# Designing a nanobody against a Nitrospirota plasmid stabilization protein

The nanobody covers a largely helical surface of its target, a plasmid stabilization protein from Nitrospirota. Leucine, valine, isoleucine and phenylalanine side chains form a hydrophobic patch there, beside a polar stretch bearing serines, a glutamate and an aspartate.

Target sequence: MLKLKLEKSFVRKISKIIKHSSAIEDKLSKTFNLLQQDPFNPLLKTHPLAGFLKGLYSCSLTHNIRIVFKLNNDIVHLVNIGTHDEVYKKIL

Starting nanobody: QVQLVESGGGMVQPGGSLRLSCAASGFTIYYASMSWVRRAPGKGPEWVSYIFKNVDVTLYADSVKGRFTISRDNAKNTLYLQMNSLKPEDTALYYCARGGGGSDDRIYWGQGTQVTVSS

All structures and outcomes here are computed by a prediction model, and none is measured in an experiment. Residues are numbered sequentially along each chain, not by an antibody scheme.

At the start, the binder's CDR2 loop supplies most of the contact, while Ser33 in CDR1 and Asp105 in CDR3 add hydrogen bonds. Each candidate is made from the running best, initially the starting nanobody, and its substitutions carry forward only if it takes over that place.

1. What follows from changing glycine 99 to leucine, serine 103 to aspartate and aspartate 105 to proline, all in CDR3? Binder Asp105 hydrogen-bonds to target Ser22, Ser103 grazes target His20, and Gly99 has no stable partner. Prediction: The modelled interface deteriorates sharply. None of the new residues holds a contact. Proline cannot supply the side-chain hydrogen bond, but its share of the loss cannot be separated from the others.

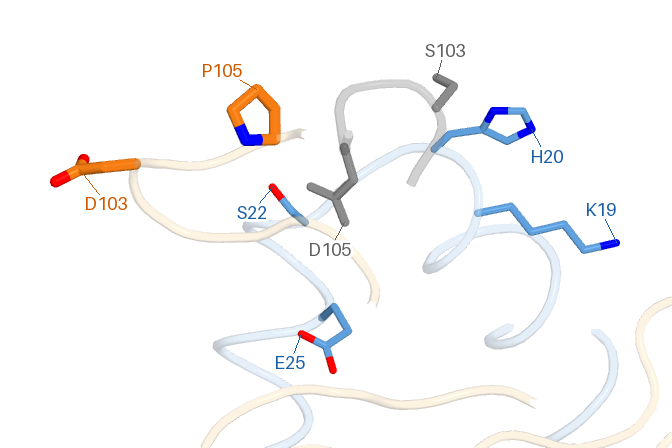
Aspartate 105 to proline and serine 103 to aspartate near target His20 and Ser22, with old side chains gray, new ones orange and target residues blue. These views use one predicted model apiece and draw its polar contacts as dashes; only those that persist from model to model count as bonds in the text.

2. How does the binder respond to changing tyrosine 50 to histidine, leucine 59 to methionine and glycine 101 to serine? In CDR2, Tyr50 rests on target Ile18 and Glu25, hydrogen-bonding to the latter, and Leu59 meets target Val11 and Ile14. Gly101 in CDR3 only skims the surface. Prediction: It is predicted to bind better and becomes the running best. His50 keeps the Ile18 contact and the hydrogen bond, Met59 also reaches target Ser15, and binder Asp62 gains a salt bridge to target Arg12. Ser101 has no lasting contact. A smaller ring and a flexible methionine may fit the helices more easily.

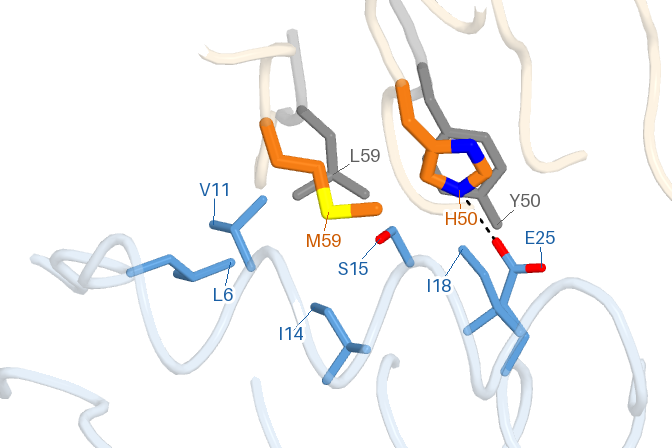
Leucine 59 to methionine and tyrosine 50 to histidine, with target Val11, Ile14, Ser15, Ile18 and Glu25.

3. What comes of changing tyrosine 31 to asparagine in CDR1 and glycine 99 to arginine in CDR3? Neither old residue contacts the target consistently. Prediction: The calculation favors the pair, giving a new running best. Arg99 forms a salt bridge with target Glu25 and hydrogen-bonds to the backbone of target Ile18 and Lys19, while the CDR3 backbone gains bonds to target Ser22 and Ala23. Asn31 remains without a partner, so the long, positive arginine is the likelier contributor.

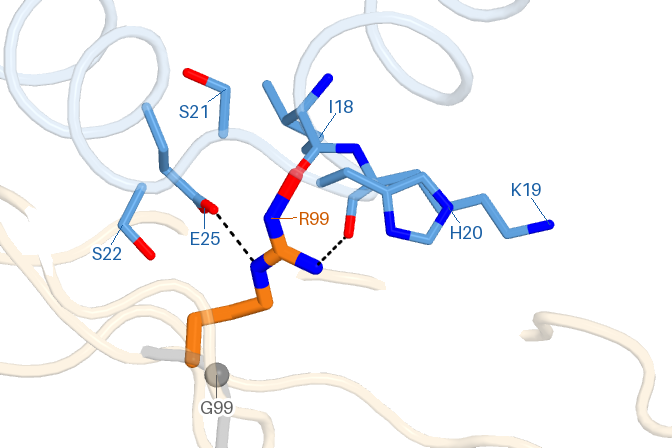
Glycine 99 to arginine, with target Ile18, Lys19, Ser22 and Glu25.

4. What is the effect of changing histidine 50 to tyrosine, methionine 59 to leucine and aspartate 105 to proline? On the target, His50 touches Ile18 and Glu25, Met59 covers Val11, Ile14 and Ser15, and Asp105 bonds to Ser22. Prediction: This candidate is predicted to bind far worse. The Ser15 contact and Asp105's bonds disappear. Tyr50 still bonds to target Glu25, but binder Ser33 and Phe52 lose that residue, suggesting that the larger ring disturbs its neighbors.

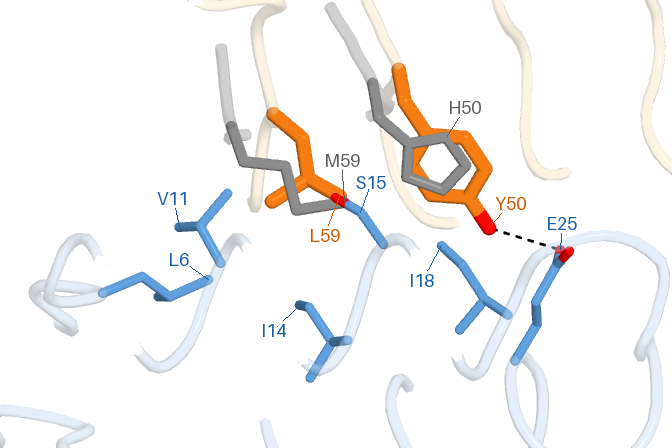
Methionine 59 to leucine and histidine 50 to tyrosine, with target Val11, Ile14, Ser15, Ile18 and Glu25.

5. How does CDR3 take to changing arginine 99 to isoleucine, glycine 102 to leucine and isoleucine 107 to valine? Arg99 pairs with target Glu25, the Gly102 backbone bonds to target Ala23 and Asp26, and Ile107 has no regular partner. Prediction: The substitutions are predicted to weaken binding. Ile99 only brushes Glu25, and although Leu102 lies against Ala23 and Asp26, the loop loses hydrogen bonds to target Ser22. Hydrophobic side chains probably suit this polar stretch poorly.

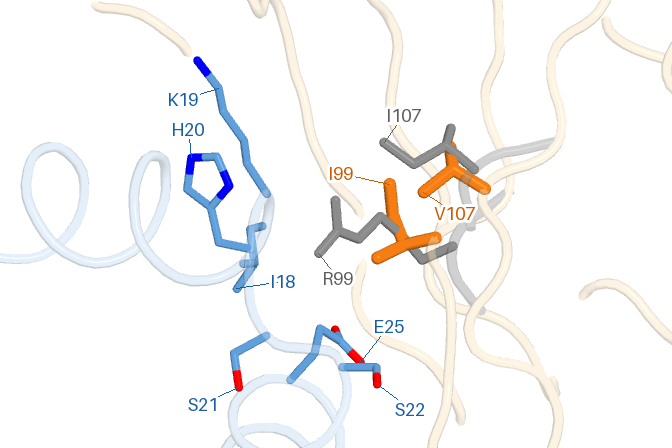
Arginine 99 to isoleucine and isoleucine 107 to valine, with target Lys19, Ser22 and Glu25.

6. What happens on changing serine 33 to glycine, phenylalanine 52 to leucine and asparagine 54 to serine? Binder Ser33 bonds to target Glu25. In CDR2, Phe52 sits among target Ile14, Glu25, Leu28 and Phe32, and the Asn54 backbone bonds to target Asn33. Prediction: The calculation strongly disfavors this set. Ser54 preserves the backbone bond, but Gly33 loses the bond to Glu25, and Leu52 no longer reaches Ile14 or Leu28. Leucine plausibly underfills the space the aromatic ring occupies.

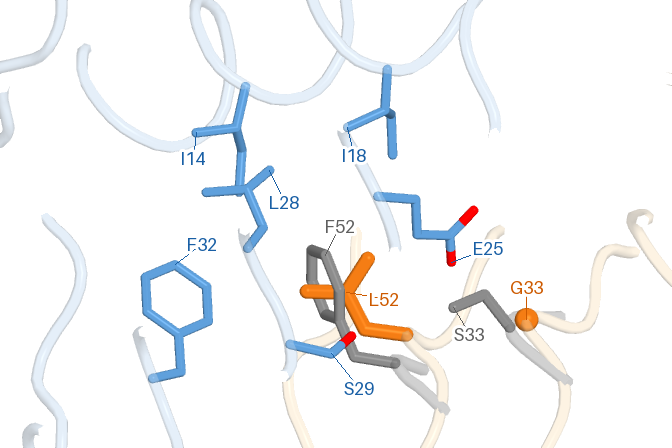
Phenylalanine 52 to leucine and serine 33 to glycine, with target Ile14, Glu25, Leu28 and Phe32.

7. What results from changing phenylalanine 52 to proline, serine 101 to arginine and aspartate 105 to threonine? Phe52 lies on the hydrophobic patch, Ser101 lightly touches target Ser22 and Asp26, and Asp105 bonds to Ser22. Prediction: Binding is predicted to be much worse, and the nanobody cannot be placed reliably on the target. With no contacts to read, one can only suspect that proline removes important packing and distorts CDR2.

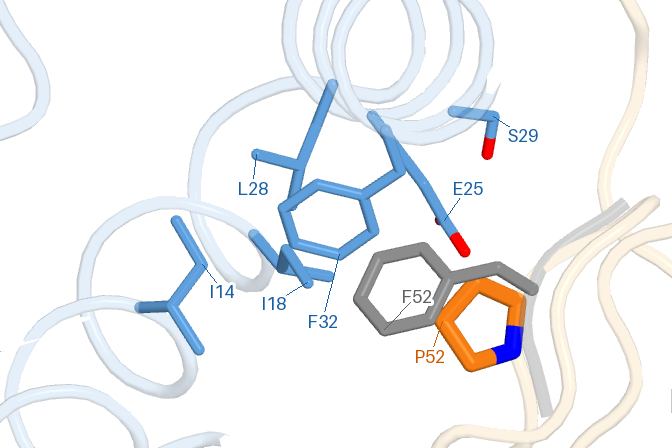
Phenylalanine 52 to proline, with target Ile14, Leu28 and Phe32.

8. Where does changing histidine 50 to tyrosine, serine 101 to histidine and aspartate 104 to asparagine lead? His50 contacts target Ile18 and Glu25, Ser101 is at the fringe, and the Asp104 backbone bonds to target Ser22. Prediction: The modelled interface deteriorates. Neither new CDR3 residue keeps a contact. With Tyr50 present, binder Ser33 again loses its bond to Glu25 and Phe52 its packing there, consistent with crowding around the glutamate.

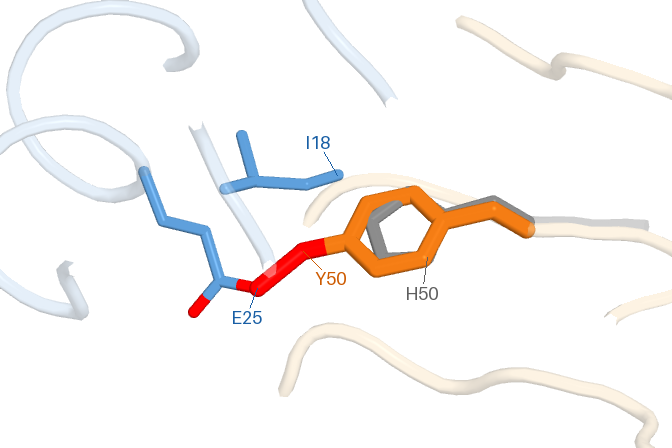
Histidine 50 to tyrosine, with target Ile18 and Glu25.

9. How does CDR2 respond to changing lysine 53 to asparagine, asparagine 54 to leucine and methionine 59 to lysine? Lys53 forms a salt bridge with target Asp26, Asn54 bonds through its backbone to target Asn33, and Met59 covers target Val11, Ile14 and Ser15. Prediction: The candidate is heavily disfavored by the calculation, which finds no dependable binding position. Removing a charge pair and putting a charge on the hydrophobic patch are both plausible causes.

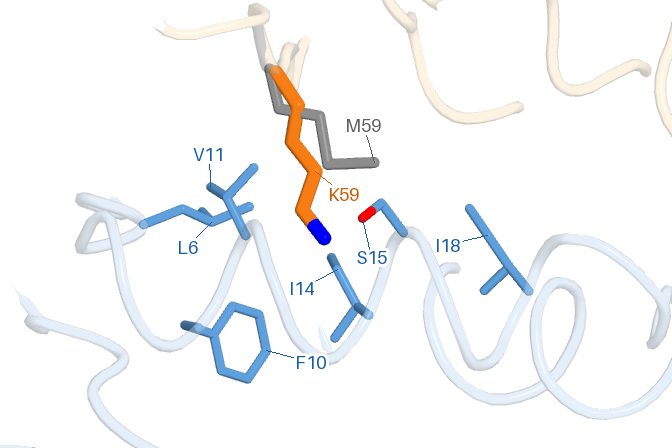
Methionine 59 to lysine, laid onto the earlier design's pose, with target Val11, Ile14 and Ser15.

10. What follows from changing serine 33 to isoleucine and valine 57 to threonine? Binder Ser33 bonds to target Glu25, and Val57 in CDR2 rests against target Leu6 and Phe32. Prediction: Together they are predicted to weaken binding greatly. Thr57 keeps the same partners and Ile33 presses on Glu25, but binder positions 33 and 50 both stop hydrogen-bonding to it. Bulk beside the glutamate, a hydroxyl against hydrophobic residues, or both could be responsible.

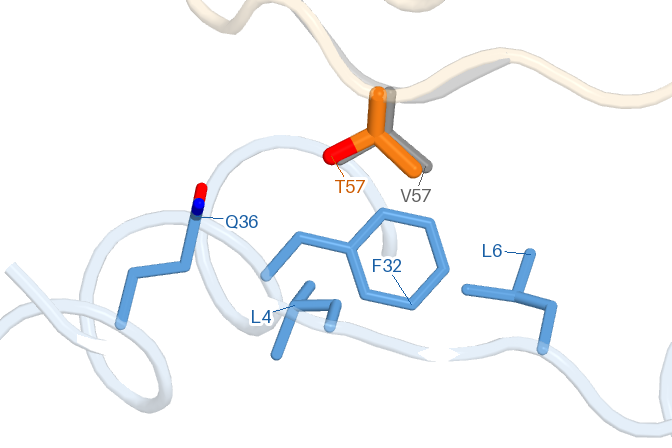
Valine 57 to threonine, with target Leu6 and Phe32.

11. What does changing arginine 99 to glycine and serine 101 to glycine do? Arg99 engages target Ile18, Lys19 and Glu25, while Ser101 grazes target Ser22 and Asp26. Prediction: Modelled binding is about the same, and the running best stays. The salt bridge and several CDR3 backbone bonds vanish, while binder Trp47 gains contact with target Ser15. The contacts do not explain this tolerance, which cautions against crediting arginine alone for candidate 3.

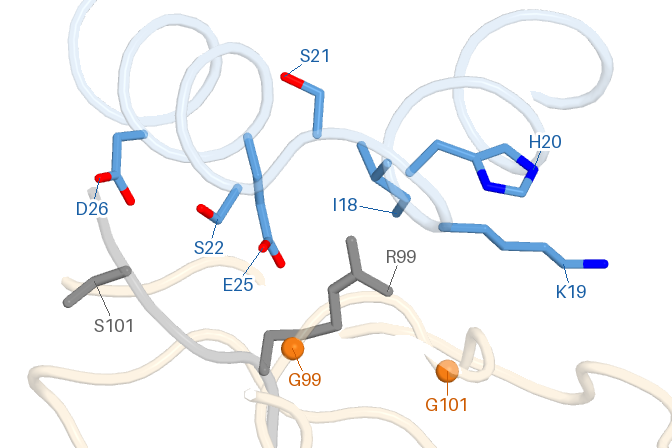
Arginine 99 to glycine and serine 101 to glycine, with target Lys19, Ser22, Glu25 and Asp26.

12. How does the design fare on changing histidine 50 to tyrosine, methionine 59 to leucine and serine 101 to glycine? His50 meets target Ile18 and Glu25, Met59 spans target Val11, Ile14 and Ser15, and Ser101 makes only glancing contact. Prediction: The modelled interface deteriorates markedly. Tyr50 again leans on Glu25, Leu59 misses Ser15, and CDR3 loses backbone bonds to target Ser22 and Ala23. This reverses candidate 2, so that trio appears to matter with Arg99 present too.

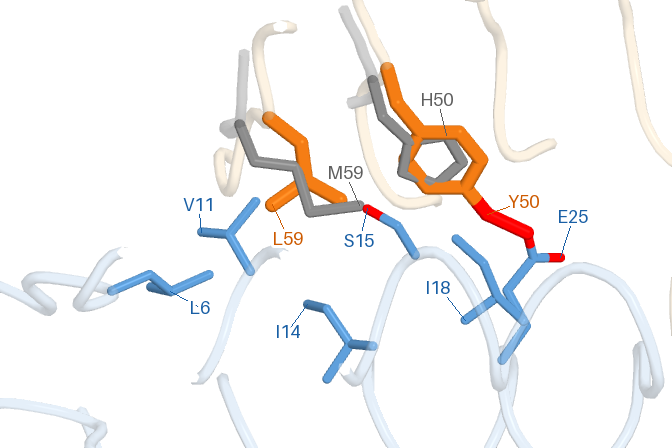
Methionine 59 to leucine and histidine 50 to tyrosine, with target Val11, Ser15, Ile18 and Glu25.

13. What comes of changing glycine 102 to serine, serine 103 to aspartate and aspartate 105 to proline? Gly102 bonds to target Ala23 and Asp26, Asp105 to target Ser22, and Ser103 has no stable partner. Prediction: Computed binding is essentially unchanged, so the running best stands. Ser102 adds a side-chain bond to Asp26, and the binder's Ser101 backbone picks up Ser22, which Pro105 merely brushes. These gains may offset the losses, so proline here need not be costly.

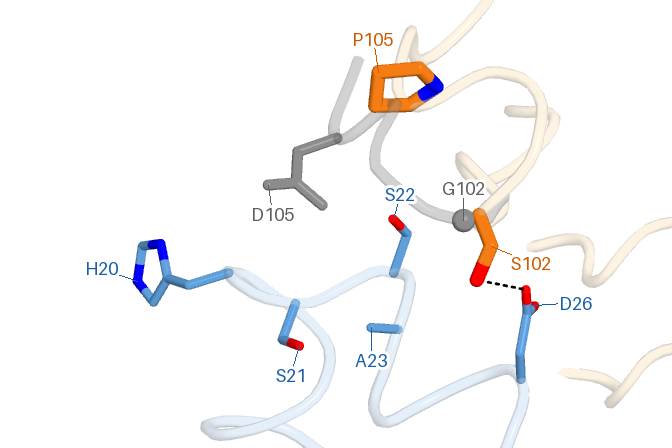
Glycine 102 to serine and aspartate 105 to proline, with target Ser22, Ala23 and Asp26.

14. What is the effect of changing valine 57 to leucine and arginine 99 to tryptophan? Val57 touches target Leu6 and Phe32, and Arg99 pairs with target Glu25. Prediction: The candidate is predicted to bind worse. Leu57 additionally reaches target Leu4, and Trp99 spreads over target Ile18, Lys19, Ser22 and Glu25 without a salt bridge. Binder Phe52, however, loses target Ile14, Glu25 and Leu28, so the added bulk may lift it from its seat.

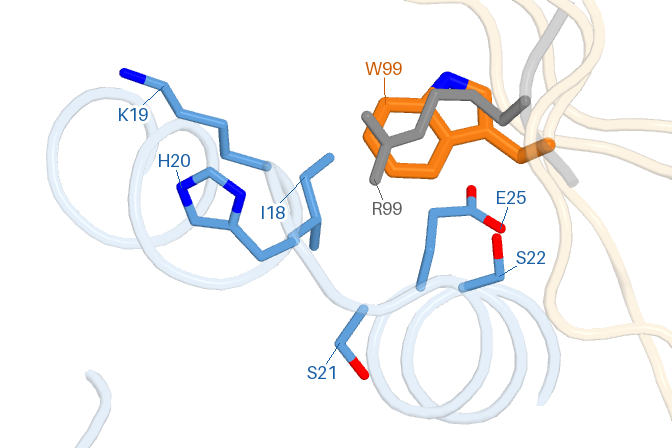
Arginine 99 to tryptophan, with target Ile18, Lys19, Ser22 and Glu25.

15. What happens on changing serine 33 to glycine, histidine 50 to methionine and glycine 102 to serine? Binder Ser33 and His50 both hydrogen-bond to target Glu25, and Gly102 bonds to target Ala23 and Asp26. Prediction: The modelled interface improves, and this becomes the running best. Both bonds to Glu25 go, though binder Arg99 keeps its salt bridge. Met50 lies against target Ile18, and Ser102 holds Asp26 through backbone and side chain. Extra room around Glu25 and the added bond to Asp26 may outweigh the losses.

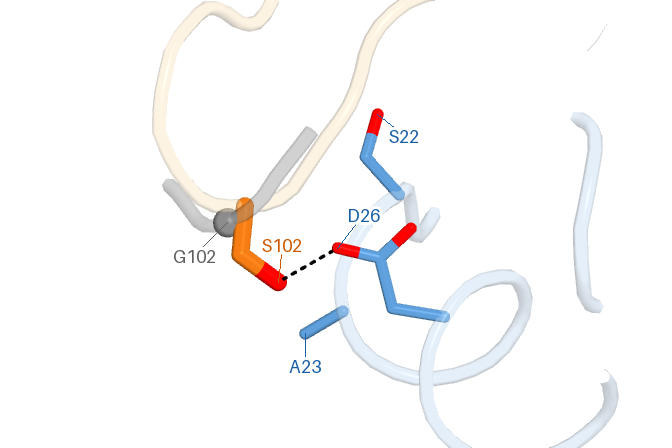
Glycine 102 to serine, with target Ser22, Ala23 and Asp26.

16. What results from changing glycine 33 to aspartate, lysine 53 to serine and arginine 99 to alanine? Gly33 grazes target Glu25, while Lys53 and Arg99 form salt bridges with target Asp26 and Glu25, respectively. Prediction: The set is predicted to weaken binding severely, and no trustworthy arrangement of the complex emerges. Removing positive charges while adding a negative one probably leaves the binder mismatched with this acidic surface.

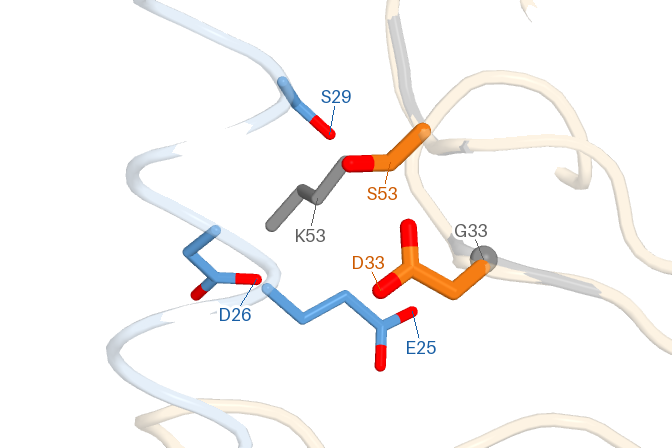
Lysine 53 to serine and glycine 33 to aspartate, laid onto the earlier design's pose, with target Glu25, Asp26 and Ser29.

17. How does the binder respond to changing glycine 33 to serine and serine 101 to glycine? Gly33 only skims target Glu25, as Ser101 does target Ser22 and Asp26. Prediction: The pair is strongly disfavored by the calculation. Ser33 regains its bond to Glu25 and binder Met50 now touches that residue, while binder Asp105 loses its bond to Ser22. Crowding or a looser CDR3 could contribute, but both residues are tolerated in earlier designs, and the contacts leave the size of the drop unexplained.

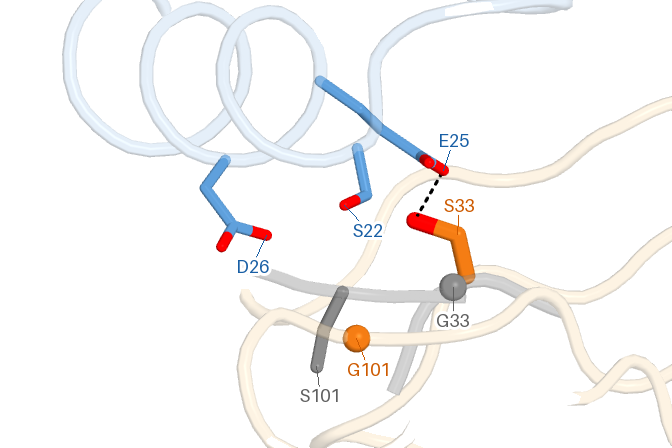
Serine 101 to glycine and glycine 33 to serine, with target Ser22, Glu25 and Asp26.

The overall best is candidate 15, which has a confidently modelled interface and is predicted to bind far better than the start. It carries Asn31, Gly33, Met50, Met59, Arg99, Ser101 and Ser102, accumulated through candidates 2, 3 and 15.

Final nanobody: QVQLVESGGGMVQPGGSLRLSCAASGFTIYNAGMSWVRRAPGKGPEWVSMIFKNVDVTMYADSVKGRFTISRDNAKNTLYLQMNSLKPEDTALYYCARRGSSSDDRIYWGQGTQVTVSS

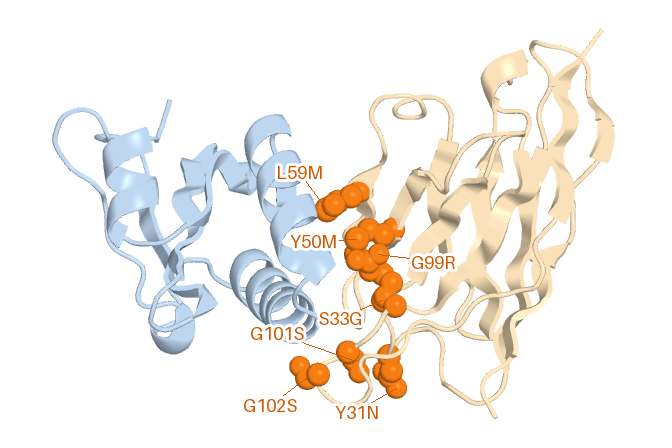
The whole final complex, with the target pale blue, the binder pale orange and side chains that differ from the start as orange spheres.

The predictions favor a binder that covers the target's hydrophobic patch with CDR2. That means an aromatic Phe52 against target Leu28 and Phe32, compact valines at 55 and 57 around target Phe32, and flexible methionines, Met50 on target Ile18 and Met59 on target Leu6, Val11 and Ile14.

Along the polar stretch, they favor complementary charges and small side chains: binder Lys53 and Ser102 toward target Asp26, Arg99 toward target Glu25, and Gly33 together with Ser101. Binder Asp105 bonds to target Ser22, though it and Arg99 can each be replaced in some combinations without predicted loss.

The calculation disfavors candidates that restore tyrosine at binder position 50, remove the ring at 52, put bulk or negative charge at 33, make 57 or 59 polar, give up Lys53, or place a large hydrophobic residue at 99. Because every candidate combines substitutions, each of these single-position preferences remains an inference.